# Shaping a minibinder against a DUF5329 family protein

The target is a DUF5329 family protein from Desulfocapsaceae: MKVFLLSLIFFATTTTNLAASENRANEEIDYLLNYISESGCTFIRNGKEYPSTKAAEHLQYKYGKVKNRIPDADTFIAKIASASSITRKQYEVQCGDERLPSGKWLKDALESFRLESRHS

The starting design is an 89-residue minibinder: MSLAERMLEQYYDETLFMEVEYQDLVRAEKENPEQVEEEFGEELAVLQAEAEDLMENSDEDPEALYEMMMKQLRKVYRKQRRKLRRQQQ

Structure prediction before any mutation:
Amino acid sequence: MKVFLLSLIFFATTTTNLAASENRANEEIDYLLNYISESGCTFIRNGKEYPSTKAAEHLQYKYGKVKNRIPDADTFIAKIASASSITRKQYEVQCGDERLPSGKWLKDALESFRLESRHS
Amino acid sequence: MSLAERMLEQYYDETLFMEVEYQDLVRAEKENPEQVEEEFGEELAVLQAEAEDLMENSDEDPEALYEMMMKQLRKVYRKQRRKLRRQQQ
Repeated sequence: MKVFLLSLIFFATTTTNLAASENRANEEIDYLLNYISESGCTFIRNGKEYPSTKAAEHLQYKYGKVKNRIPDADTFIAKIASASSITRKQYEVQCGDERLPSGKWLKDALESFRLESRHS
Repeated sequence: MSLAERMLEQYYDETLFMEVEYQDLVRAEKENPEQVEEEFGEELAVLQAEAEDLMENSDEDPEALYEMMMKQLRKVYRKQRRKLRRQQQ
């Protein structure tokens, strides 16, 4: 009876930790998609410029195709949001006078989001 | 219709010269459609979404876009054929 009760507590704890991990990944990826959409920056892919809402829509469409293979926000940035799988060209973002690879821009945003979440 | 057939039909008129390469891709998908869907279906779906975006929005020469798309599609089917050969050994 004591061993059985300990096993139930351990199982429940493990299940809660797994669900929290999946929710964290979803929260961070949703944050990044909203960060893109609300930025008002210009996004460059395959030599064309797009408003921030169109860039977010495109990345959301791609992500939806492979959602169960993307375990965290770092993988989302690396495999979905950084470059074209066809042309191999890096995506870029221009905010005012600053232009940089979208992958770096998103990594910096994710790091800031994680730091703020720790202090909240 | 397979993804390879849809891309070829939409973006490039088949000729006898190109038909051999096209048929190899179609054959690879048809030989093990369940394996392709299970192992590569999501990768192929991403390639299709990106191909749609390129065709709607790119100023690139359509033949150059076709070759870039077919290059990536061949990589997927080469992975599938290598996996089949290992399973049959």

The target site includes a basic helical surface (Lys62, Lys65, Arg69, Lys79), strand residues Arg45 and Lys48, and a loop spanning Ala83 to Arg88. The binder meets it mainly through helix 2, with help from helix 3.

All structures and outcomes here come from computation, not from experiment. Each mutant makes substitutions in the current lead, the best binder so far.

## 1. D53L

Q: Asp53 in binder helix 2 forms a salt bridge with target Arg45 and touches His58. What does D53L do?

A: It ranks lower, with no reliable binding pose. Leucine cannot pair with arginine's charge, a likely cause.

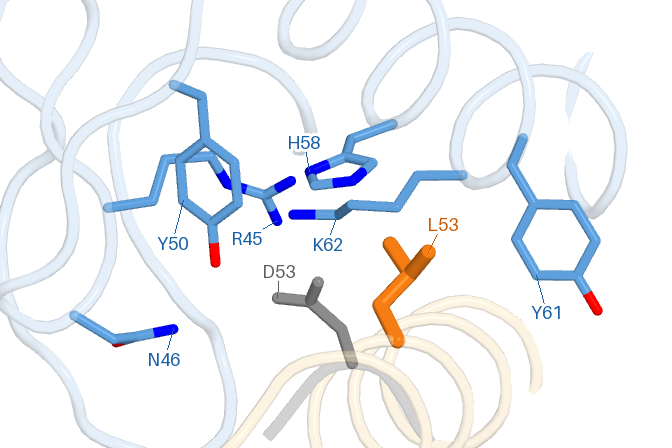
D53L near target Arg45 and His58, with the old side chain gray, the new one orange and target residues blue. Here and below, any dashes link polar atoms that lie close in one sampled model; the description keeps to bonds found in a majority of the models.

## 2. L54Q

Q: Neighboring binder Leu54 rests against target Asn46, Ile86 and Thr87. How does L54Q fare?

A: Computed binding goes down, and the binder's placement is uncertain. Polar glutamine probably suits target Ile86 less well.

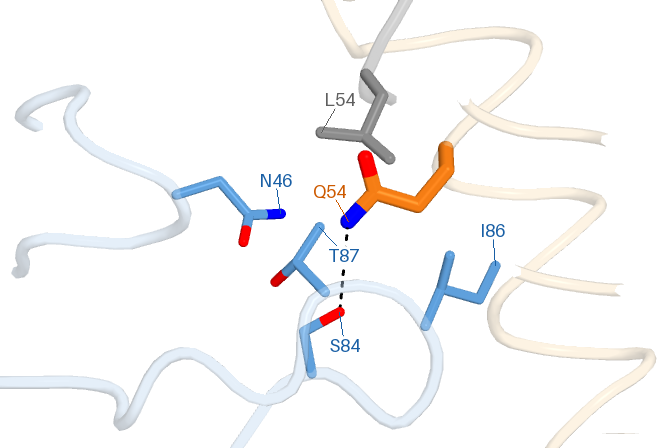
L54Q beside target Asn46, Ile86 and Thr87.

## 3. E42Y, A49N, Q72L

Q: Binder Glu42 contacts target Val66, Asn68 and Arg69, Ala49 meets target Tyr61, and Gln72 in helix 3 meets target Ile86. What follows from E42Y, A49N and Q72L?

A: The mutant is inferior by the score and lacks a dependable pose. Losing the salt bridge to target Arg69 may contribute, but no substitution is isolated.

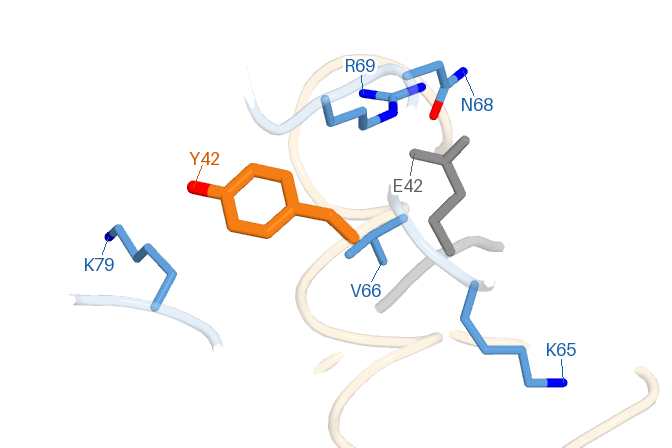
E42Y near target Val66, Asn68 and Arg69.

## 4. N57W

Q: Asn57, late in binder helix 2, leans on target Tyr50. What about N57W?

A: It is predicted to be harmful. No clear complex emerges, perhaps because tryptophan is too bulky here.

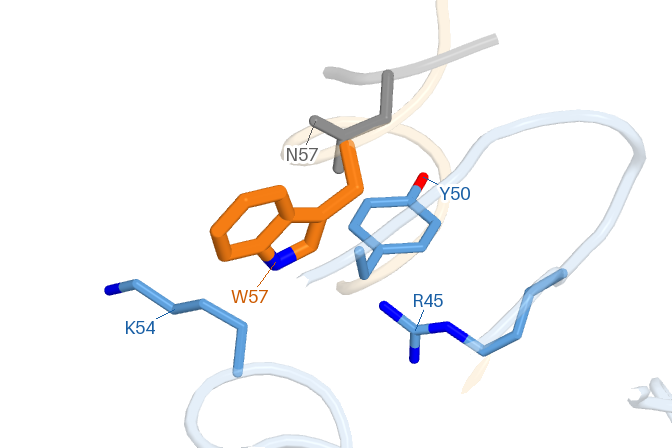
N57W beside target Tyr50.

## 5. L47A, E52Y, D53S

Q: In binder helix 2, Leu47 grazes target Ser85 and Ile86, Glu52 grazes target Tyr61, and Asp53 pairs with target Arg45. How do L47A, E52Y and D53S compare?

A: They rank lower, without a settled pose. Removing the Asp53 charge is a plausible cause, as in mutant 1.

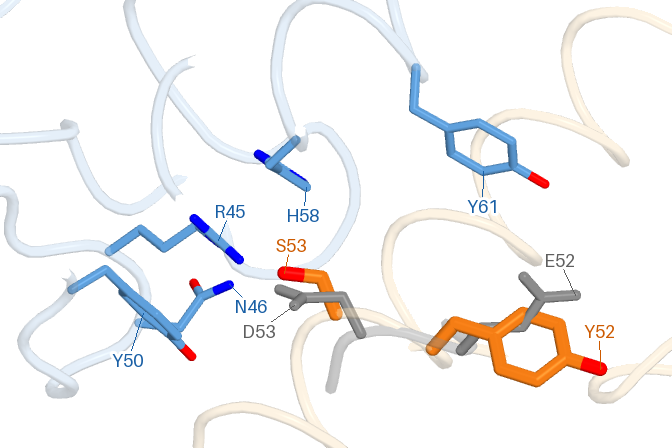
D53S and E52Y, overlaid on the earlier pose, near target Arg45 and Tyr61.

## 6. E50D

Q: Glu50, midway along binder helix 2, pairs with target Lys62 and hydrogen-bonds to target Ser84, Ser85 and the Ile86 backbone. What does E50D change?

A: Computed binding goes up sharply, making this the current lead. Asp50 keeps the salt bridge and the bonds to target Ser85, trading the other hydrogen bonds for one to target Tyr91. Binder Glu37 and Glu42 gain salt bridges to target Arg69 and Lys79, respectively, while binder Glu60 loses its own to target Lys89. The shorter acid may let the whole helix sit better.

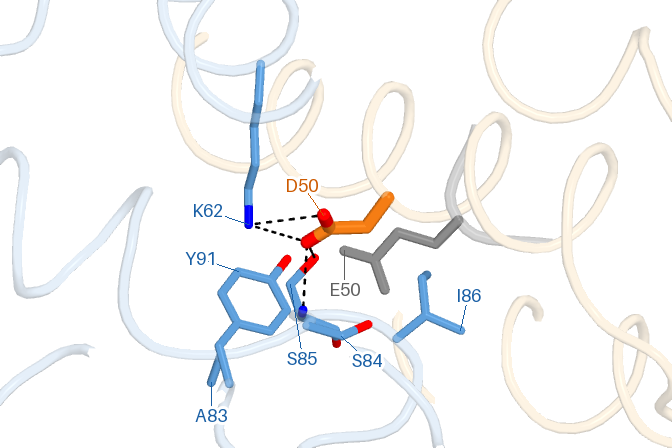
E50D among target Lys62, Ser85 and Tyr91.

## 7. E34R, E37D, E52Q

Q: In a binder loop, Glu34 has no lasting contact and Glu37 pairs with target Arg69; helical Glu52 now hydrogen-bonds to target Tyr61. What comes of E34R, E37D and E52Q?

A: The mutant ranks higher and becomes the current lead. Gln52 keeps its bond and also lies against the tyrosine, while Arg34 and Asp37 make no persistent contact. Binder Gln72 gains a hydrogen bond to the target's Ser85 backbone. Neutral glutamine may suit the ring better, though the credit cannot be divided.

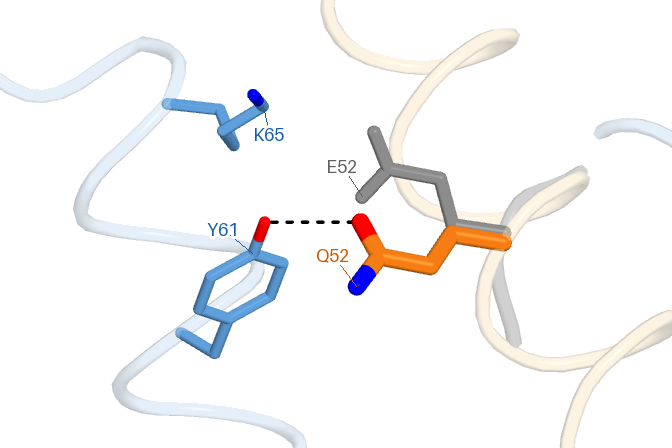
E52Q near target Tyr61 and Lys65.

## 8. A49V

Q: Binder Ala49 now touches target Lys62 and Lys65. Does A49V matter?

A: It is predicted to be harmless but no real gain, so it is not kept. Valine additionally reaches target Tyr61, while binder Asp50 loses packing against target Lys62, changes that may cancel.

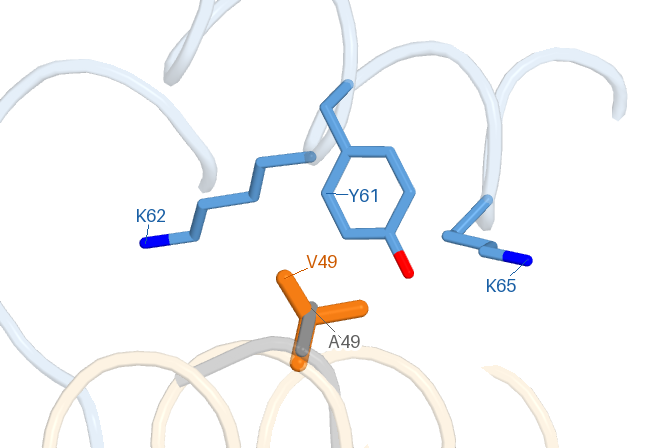
A49V beside target Tyr61, Lys62 and Lys65.

## 9. A51V, L54Y

Q: Binder Ala51 and Leu54 both touch target Ile86, with Leu54 also meeting target Asn46 and Thr87. How do A51V and L54Y fare?

A: They rank far lower. Both positions keep their partners, but binder Gln52 loses target Tyr61, and binder Gln72 loses its backbone bond. The added bulk may shift the binder.

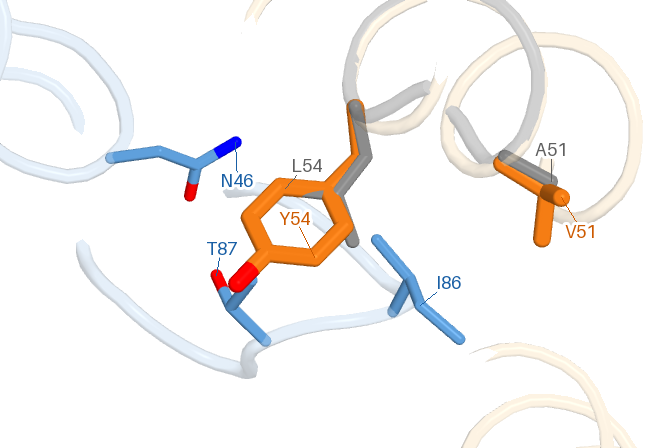
L54Y and A51V near target Asn46, Ile86 and Thr87.

## 10. E42R, D50Y, A51K

Q: Binder Glu42 and Asp50 pair with target Lys79 and Lys62, and binder Ala51 touches target Ile86. What do E42R, D50Y and A51K do?

A: Computed binding goes down steeply, leaving no trustworthy pose. Removing acids while adding bases probably conflicts with this positively charged site.

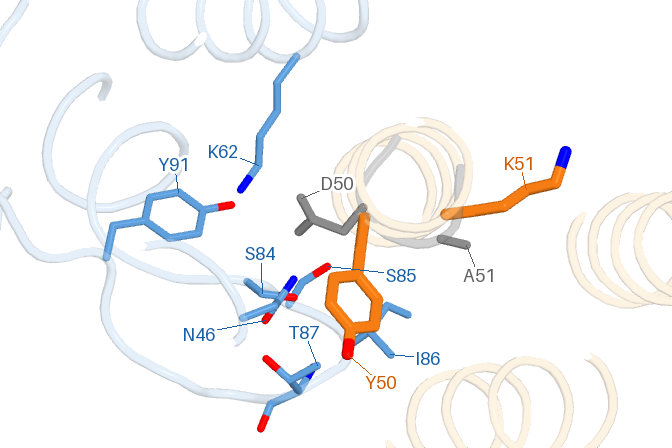
D50Y and A51K, overlaid on the earlier pose, near target Lys62 and Ile86.

## 11. M68T

Q: Met68 in binder helix 3 lies against target Ile86. What happens with M68T?

A: It is inferior by the score. Threonine only brushes the isoleucine and is probably too short to cover it.

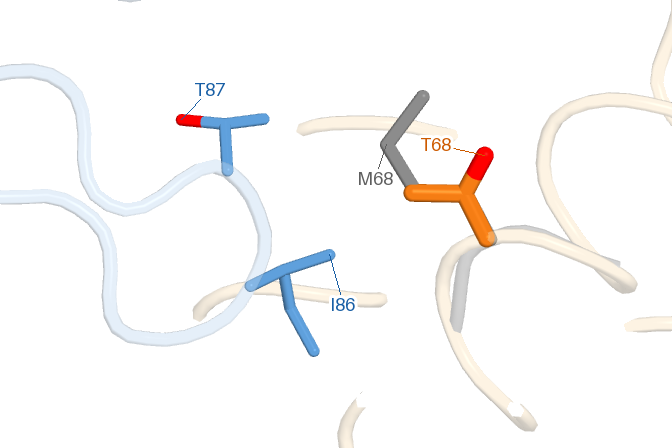
M68T beside target Ile86 and Thr87.

## 12. D50E, Q52M, D53G

Q: Binder Asp50, Gln52 and Asp53 engage target Lys62, Tyr61 and Arg45, respectively. What about D50E, Q52M and D53G?

A: The combination is predicted to be very harmful, and its pose is unresolved. Undoing mutant 6 likely matters, as may glycine's lack of charge and tendency to loosen helices.

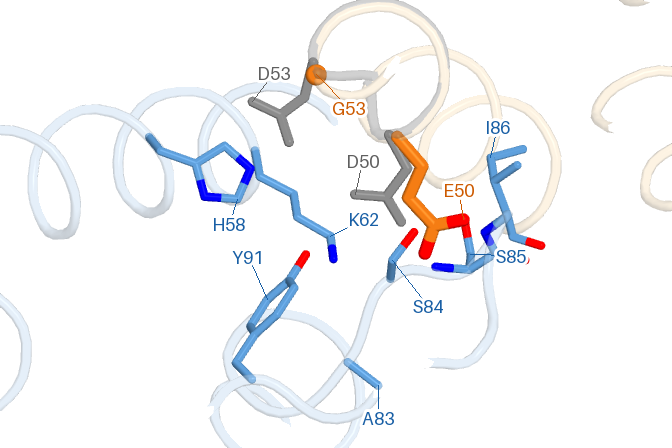
D50E and D53G, overlaid on the earlier pose, near target His58 and Lys62.

## 13. D50Y

Q: Binder Asp50 links target Lys62, Ser85 and Tyr91. What does D50Y do alone?

A: It ranks far lower, with no convincing placement. A large neutral ring presumably cannot reproduce the acid's compact polar network. This substitution alone could account for mutant 10.

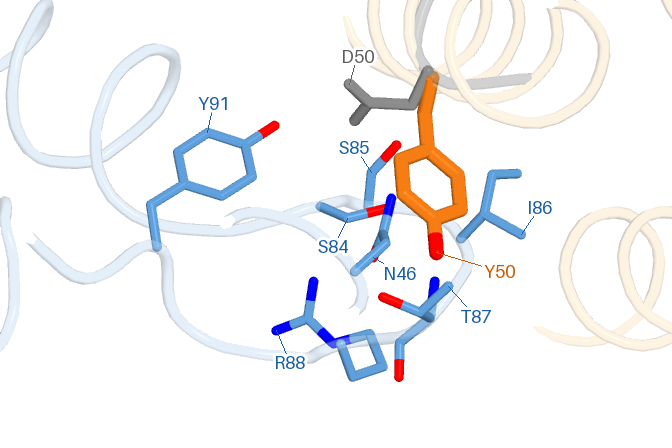
D50Y, overlaid on the earlier pose, near target Ser85 and Tyr91.

## 14. D53Y, D59W

Q: Binder Asp53 pairs with target Arg45, and Asp59, in the loop after helix 2, with target Lys48. How do D53Y and D59W compare?

A: The mutant is far inferior by the score and cannot be placed reliably. Aromatic rings cannot form those salt bridges, which probably explains the drop.

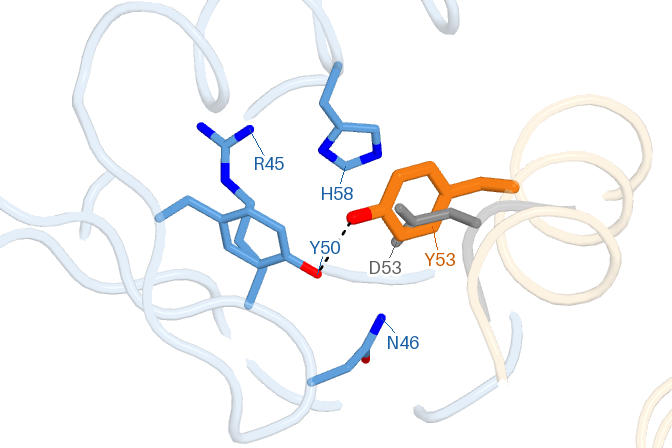
D53Y near target Arg45 and His58.

## 15. G41V, V46I

Q: In binder helix 2, Gly41 has no stable contact, and Val46 only skims the target around Val66 and Ile80. What follows from G41V and V46I?

A: Computed binding goes up, and both enter the current lead. Val41 rests on target Arg69, and Ile46 settles against target Val66 and Ile80. Fuller nonpolar packing is the likely benefit, though either substitution could be responsible.

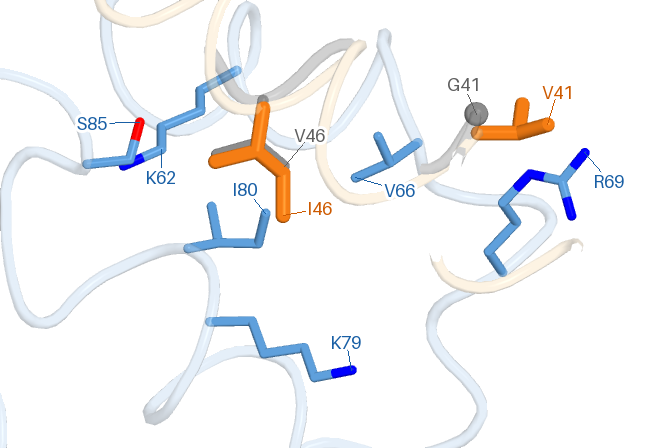
V46I and G41V near target Val66, Arg69 and Ile80.

## 16. E38D, E42V, M68A

Q: Binder Glu38 and Glu42 pair with target Arg69 and Lys79, while binder Met68 covers target Ile86. What do E38D, E42V and M68A change?

A: Together they rank lower. Asp38 keeps its salt bridge, but Val42 loses target Lys79 and Val66, and Ala68 hardly reaches the isoleucine. Either loss may matter, the latter echoing mutant 11.

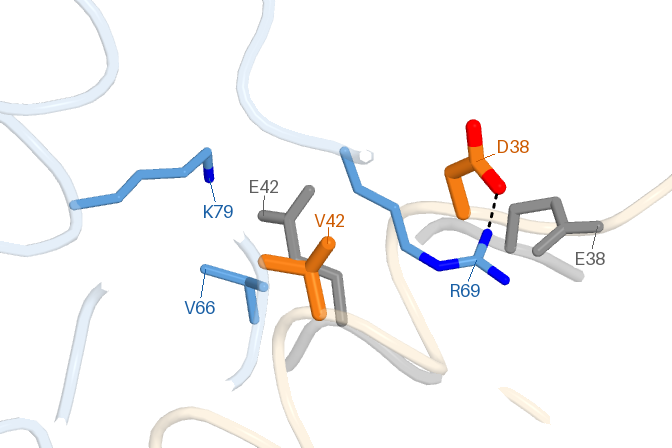
E42V and E38D near target Val66, Arg69 and Lys79.

## 17. V41Q, I46H, D50W

Q: Binder Val41 touches target Arg69, Ile46 meets target Val66 and Ile80, and Asp50 pairs with target Lys62. How do V41Q, I46H and D50W fare?

A: They are predicted to be strongly harmful, and no credible pose results. A ring at position 50 is again suspect, and the other, more polar replacements may weaken packing.

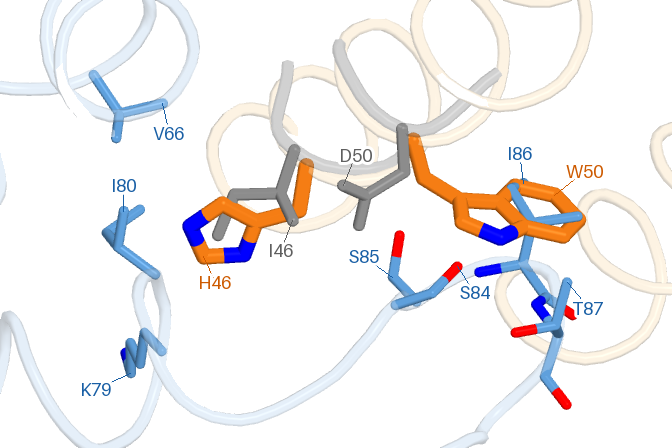
D50W and I46H, overlaid on the earlier pose, near target Val66, Ile80 and Ser85.

## The final design and what the target wants

The best design is mutant 15, which carries E34R, E37D, G41V, V46I, E50D and E52Q and ranks far higher than the start, with a confidently predicted interface.

Its sequence is: MSLAERMLEQYYDETLFMEVEYQDLVRAEKENPRQVDEEFVEELAILQADAQDLMENSDEDPEALYEMMMKQLRKVYRKQRRKLRRQQQ

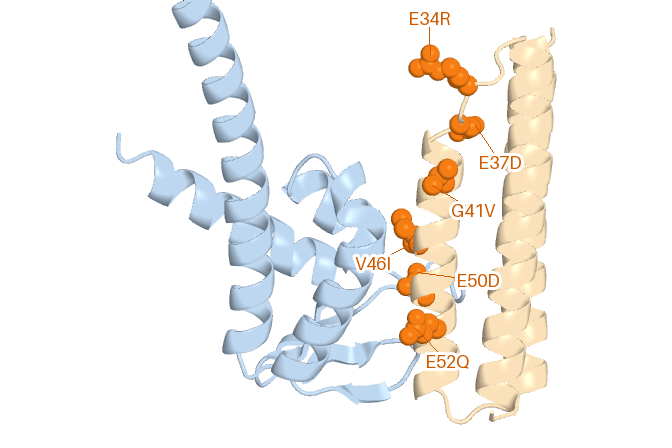
The final complex, with the target pale blue, the binder pale orange and side chains that differ from the start as orange spheres.

The predictions favor an acidic binder face. The clearest preference is Asp50, a short acid joining target Lys62, Ser85 and Tyr91. Binder Asp53 is favored opposite target Arg45. Binder Glu38, Glu42 and Asp59 add salt bridges, though none is tested alone.

Around these charges, the predictions favor fitted nonpolar side chains: binder Leu54 and Met68 against target Ile86 and, as a pair, binder Val41 and Ile46 against the target's helical surface. Binder Gln52 appears to suit target Tyr61. They argue against removing the interface acids, lengthening Asp50, making Leu54 polar, shortening Met68, or crowding the contact face of helix 2 with aromatic rings.